Designing an antibody Fv against the regulator YhcF

The target is YhcF, a GntR-family DNA-binding transcriptional regulator from Cellulomonas sp. SLBN-39; the sequence used here may cover just one domain. The site centres on a loop running into a short strand, with neighbouring loops, another strand and parts of helices around it. It offers exposed backbone, a hydrophobic patch and several arginines.

Target sequence: MPVYEQIRGQVAGLVQIGVLRGGERLPSVRALASDLGVAVNTVARAYQELQAGGYVVTSRRGGTQVVGSPPTHDLGPVREAAAVLARRARDLGVDADSVHAFVAEAIRLEEAADGS

Starting Fv: VH: QVQLQESGPGLVKPSETLSLTCTVSGGSITNEDDSWGWIRQPPGKGLEWIGSIYYDGDAYYNPSLKSRVTISVDTSKNQFSLKMNSMTAADTAVYYCARRTLLPLGIPLGVTTEAFDYWGQGTLVTVSS VL: QSALTQPPSVSGAPGQRVAISCTGSSANVELPYSVHWYQQLPRTAPKLLIYGSSNRPSGVPDRFSGSQSGTSASLVITGLQPEDEADYFCQSYIDFDGNQVFGTGTKVTVL

All structures and binding effects described here are computed predictions, and none has been measured. Numbering is sequential along each chain, with no antibody scheme applied. Binder residues carry VH or VL, and all others belong to the target.

In the starting model, VH Thr112 in CDR-H3 pairs its backbone with that of target Arg25, while VL Pro32 and VL Ser34 in CDR-L1 do likewise with Gly22. Aspartates in CDR-H2 form salt bridges with Arg61. Each mutant is built on and compared with the running best, initially this Fv.

1. Tyrosine in place of VH Gly110, in CDR-H3, is predicted to destabilize the complex and is dropped. The glycine only grazes target Pro27, and the mutant cannot be placed reliably on the target. The ring may lack room, or the loop may need glycine's flexibility so near its backbone pairing with Arg25.

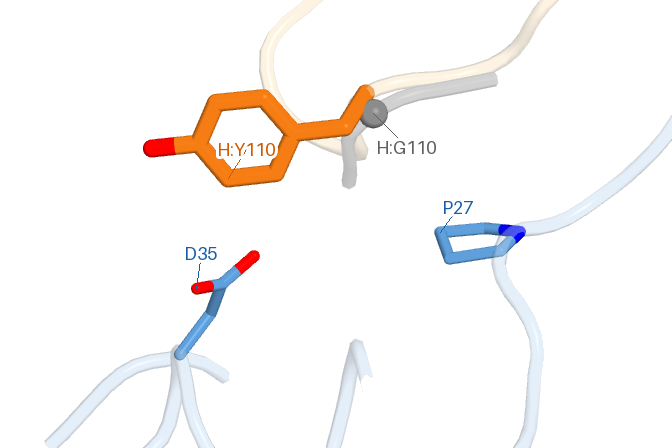
Tyrosine in place of VH Gly110, with the old residue gray, the new one orange, and target Pro27 and Asp35 blue. These views use one predicted model apiece and draw its polar contacts as dashes; the description keeps to bonds found in a majority of the models.

2. Glutamate in place of VH Asp56, in CDR-H2, ranks about level, so aspartate stays. Either acid forms a salt bridge with target Arg61, whose flexible side chain can probably accommodate the extra methylene. Elsewhere, VL Ser34 stops packing against Glu24, at no evident cost.

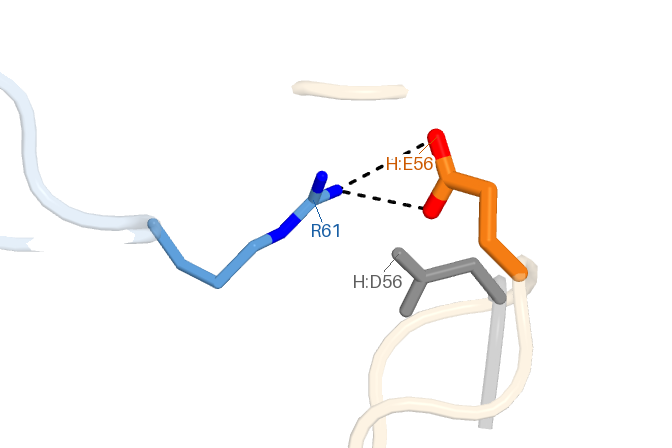
Glutamate in place of VH Asp56, beside target Arg61.

3. Methionine in place of VL Ser34, in CDR-L1, ranks far lower and is discarded. Serine lies against target Glu24 while its backbone hydrogen bonds to that of Gly22. With methionine, no dependable binding mode emerges. The chains approach closely here, which probably leaves too little space for a long side chain.

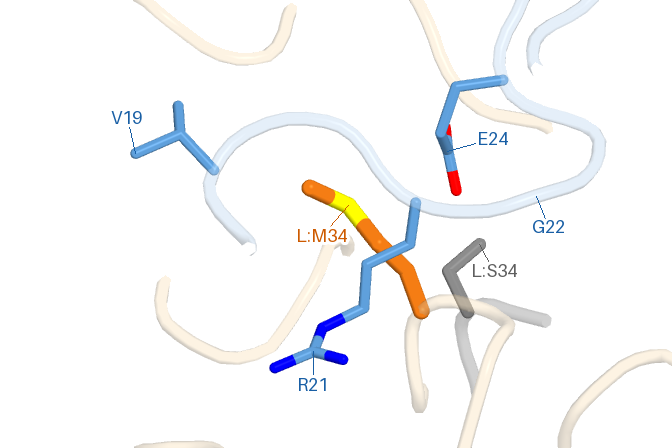
Methionine in place of VL Ser34, with target Val19, Arg21, Gly22 and Glu24.

4. Histidine in place of VL Tyr33, also in CDR-L1, leaves predicted stability essentially unchanged, and tyrosine is retained. Tyrosine covers target Gly22, Gly23 and Gly68; the smaller histidine keeps Gly22 and Gly68. Glycines leave flat backbone exposed, and either ring seems to suit that surface.

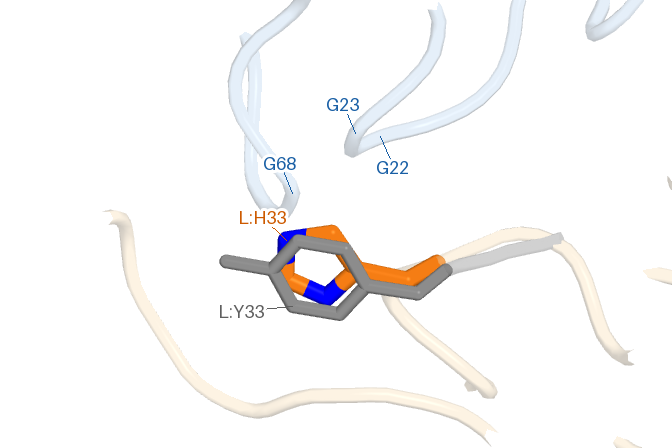
Histidine in place of VL Tyr33, with target Gly22, Gly23 and Gly68.

5. With tyrosine in place of VH Leu105, in CDR-H3, the ranking hardly moves and the mutation is not kept. Leucine rests against target Glu24. Tyrosine preserves that contact, reaches Leu20, and hydrogen bonds to Glu24 and the Val19 backbone, while VL Ser34 switches from packing against Glu24 to hydrogen bonding with it. The new bonds may merely repay the cost of stripping water from polar groups.

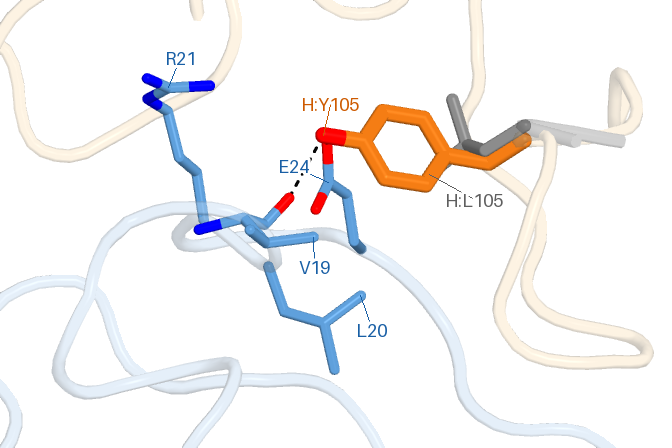
Tyrosine in place of VH Leu105, with target Val19, Leu20, Arg21 and Glu24.

6. Tyrosine in place of VL Ser34 is predicted to destabilize the complex severely, so serine remains. Its close fit against target Gly22 and Glu24 gives way to a model with no trustworthy placement. A rigid aromatic and a flexible methionine fare alike, suggesting that size is the problem.

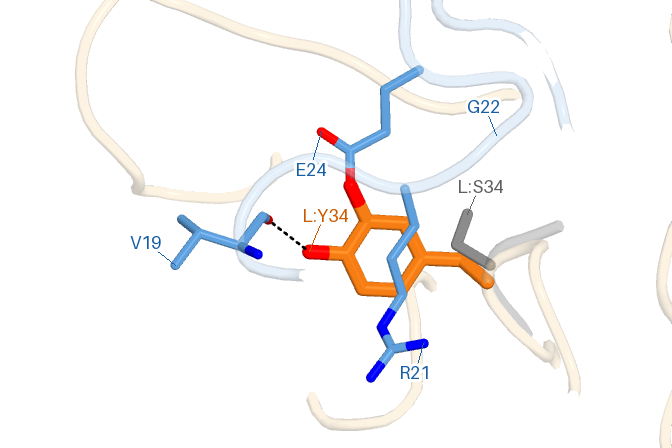
Tyrosine in place of VL Ser34, with target Val19, Arg21, Gly22 and Glu24.

7. Proline in place of VH Glu114, in CDR-H3, ranks higher and becomes the running best. Glutamate forms a salt bridge with target Arg25, whereas proline just brushes Gly23. However, VH Asp33 now pairs with Arg25, and VL Phe96 meets Arg61. VL Ser34 trades its Gly22 backbone bond and Glu24 packing for a hydrogen bond to Glu24. Proline may restrain the loop in a favorable shape while another acid covers the lost salt bridge.

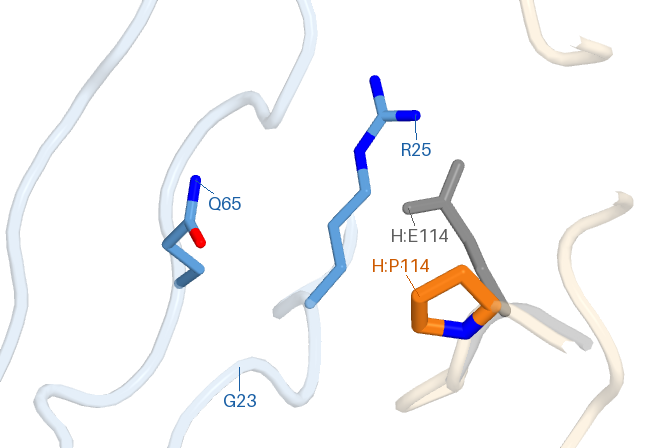
Proline in place of VH Glu114, with target Gly23, Arg25 and Gln65.

8. Lysine in place of VL Ser53, in CDR-L2, ranks lower than the proline mutant and is set aside. Serine hydrogen bonds to target Arg21, but lysine finds no lasting partner. Losing that bond and bringing a positive charge near an arginine could both contribute.

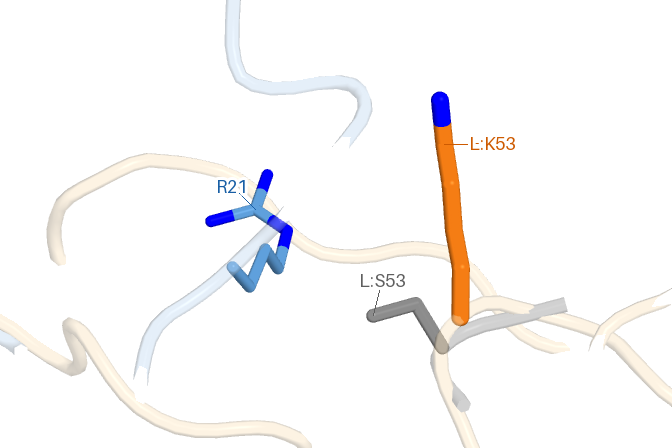
Lysine in place of VL Ser53, near target Arg21.

9. Aspartate in place of VL Phe96, in CDR-L3, is predicted to stabilize the complex and joins VH Pro114 in the running best. Phenylalanine leans on target Arg61, Gly62 and Gln65. Aspartate instead hydrogen bonds through its backbone to Gln65, touches Val67 and hydrogen bonds to the Gly68 backbone. A small polar residue apparently suits this exposed stretch, enough to outweigh losses elsewhere: the salt bridges from VH Asp33 to Arg25 and VH Asp56 to Arg60, and the packing of VH Val111 against Glu24.

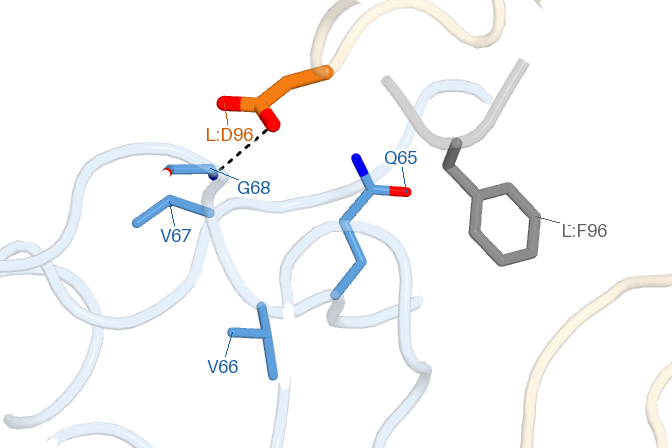
Aspartate in place of VL Phe96 in superimposed models, with target Gln65, Val66, Val67 and Gly68.

10. Glutamate in place of VH Asp58, in CDR-H2, makes no appreciable difference to the ranking and is not adopted. Aspartate forms salt bridges with target Arg60 and Arg61 and packs against the latter. Glutamate keeps only the packing, and VH Asp56 also settles against Arg61. That added contact may compensate, or these particular bridges may contribute little.

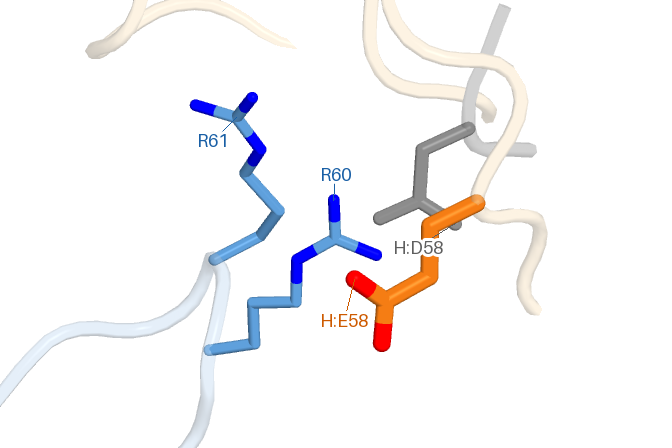
Glutamate in place of VH Asp58, with target Arg60 and Arg61.

11. Leucine in place of VH Ile107, in CDR-H3, is predicted to be about neutral, so isoleucine stays. Isoleucine skims target Val19 and Leu20. Leucine sits more firmly on Val19, and VH Val111 gains contact with Arg25 and Leu26. Either hydrophobic isomer seems adequate; the contacts do not explain why the extra packing brings no gain.

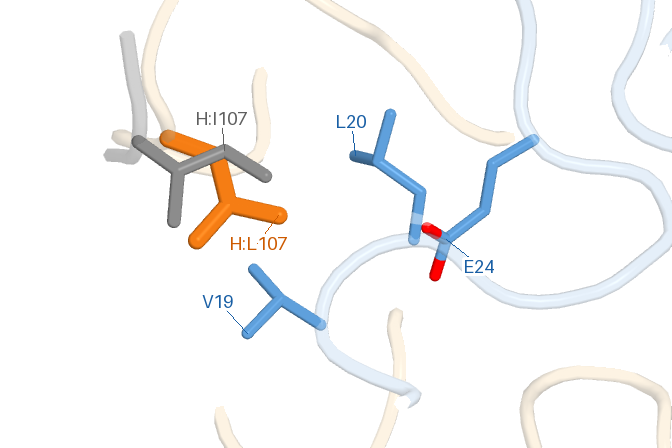
Leucine in place of VH Ile107, with target Val19, Leu20 and Glu24.

12. With tyrosine in place of VH Thr112, in CDR-H3, the mutant ranks far lower and is rejected. Threonine pairs backbone to backbone with target Arg25, while the mutant has no well-defined bound arrangement. Beta-branched threonine favors an extended backbone, and a large ring may disturb that geometry or keep the strands apart.

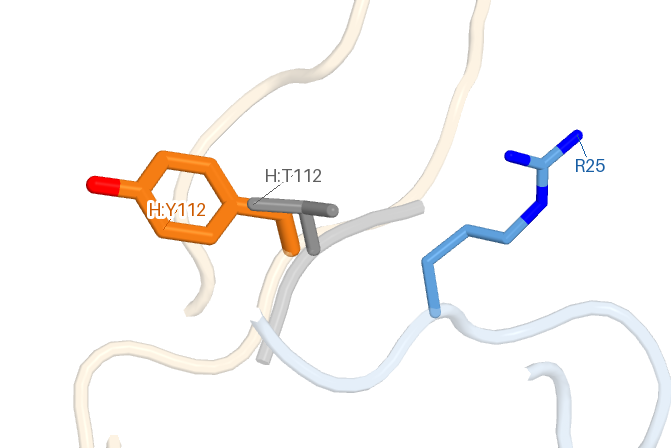
Tyrosine in place of VH Thr112 in superimposed models, with target Arg25.

13. Glutamate in place of VL Tyr93, in CDR-L3, is predicted to stabilize the complex and is carried forward. Although tyrosine touches target Gly23 in the starting Fv, it has no consistent contact in the running best. Glutamate makes only glancing contact with Gly23, and VL Tyr33 regains its packing there. Removing bulk may let the neighbouring loop settle, or negative charge may suit the arginine-rich site, but glutamate's own contacts explain little.

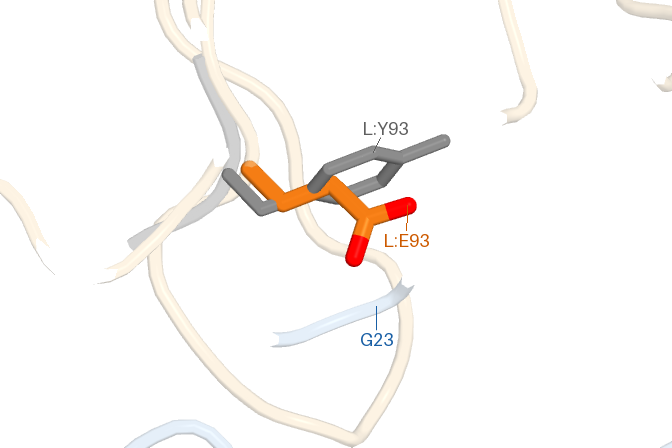
Glutamate in place of VL Tyr93 in superimposed models, with target Gly23.

14. Phenylalanine in place of VH Tyr54, in CDR-H2, ranks on a par with the running best, which stands. Tyrosine lies against target Arg61, and phenylalanine against both Arg60 and Arg61. The ring appears to supply the packing, with little need for the hydroxyl.

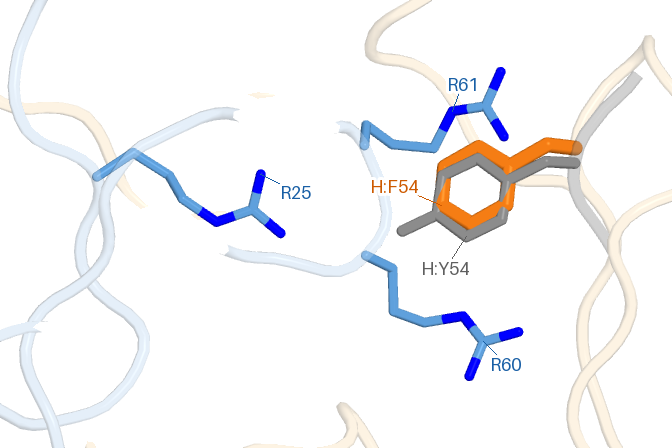
Phenylalanine in place of VH Tyr54, with target Arg25, Arg60 and Arg61.

15. Valine in place of VH Thr113, in CDR-H3, leaves predicted stability much the same, and threonine is kept. Both pack against target Glu24, suggesting that their shared shape matters more than polarity. Elsewhere, VL Ser34 recovers its backbone bond with Gly22, while VL Tyr33 slips off Gly23.

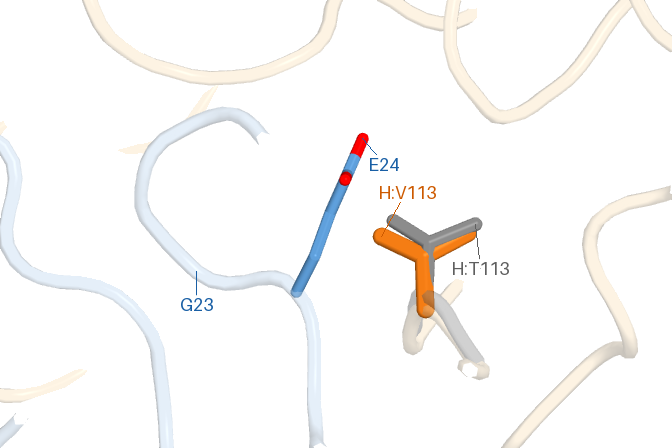
Valine in place of VH Thr113, with target Gly23 and Glu24.

The overall best is mutant 13, with proline in place of VH Glu114, aspartate in place of VL Phe96 and glutamate in place of VL Tyr93. It ranks far higher than the starting Fv, and its interface is predicted with confidence.

Final Fv: VH: QVQLQESGPGLVKPSETLSLTCTVSGGSITNEDDSWGWIRQPPGKGLEWIGSIYYDGDAYYNPSLKSRVTISVDTSKNQFSLKMNSMTAADTAVYYCARRTLLPLGIPLGVTTPAFDYWGQGTLVTVSS VL: QSALTQPPSVSGAPGQRVAISCTGSSANVELPYSVHWYQQLPRTAPKLLIYGSSNRPSGVPDRFSGSQSGTSASLVITGLQPEDEADYFCQSEIDDDGNQVFGTGTKVTVL

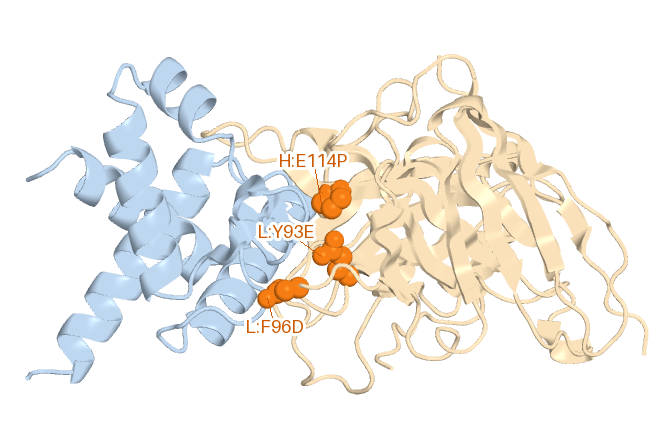
The whole final complex, with the target pale blue, the binder pale orange and side chains that differ from the start as orange spheres.

The predictions favor a binder that fits closely along the target from Arg21 to Arg25. VH Thr112 pairs with the Arg25 backbone, VL Pro32 with that of Gly22, and VL Ser34 hydrogen bonds to Glu24, all with compact side chains. Around this core, the models support a flat ring at VL position 33 over the target's glycines, hydrophobic residues at VH positions 107 and 111 by Leu20, and VL Ser53 and framework VL Gln68 at Arg21.

For the other arginines, the favored design offers an aromatic ring at VH position 54 and acids at VH positions 56 and 58 toward Arg60 and Arg61, plus VL Glu30 toward Arg79. The predicted gains come from proline at VH position 114 and from acids replacing aromatics at VL positions 93 and 96. The predictions argue against bulky residues at VL Ser34, VH Thr112 and VH Gly110, and against lysine facing Arg21. Conservative swaps change little, and extra contacts alone do not ensure a higher rank.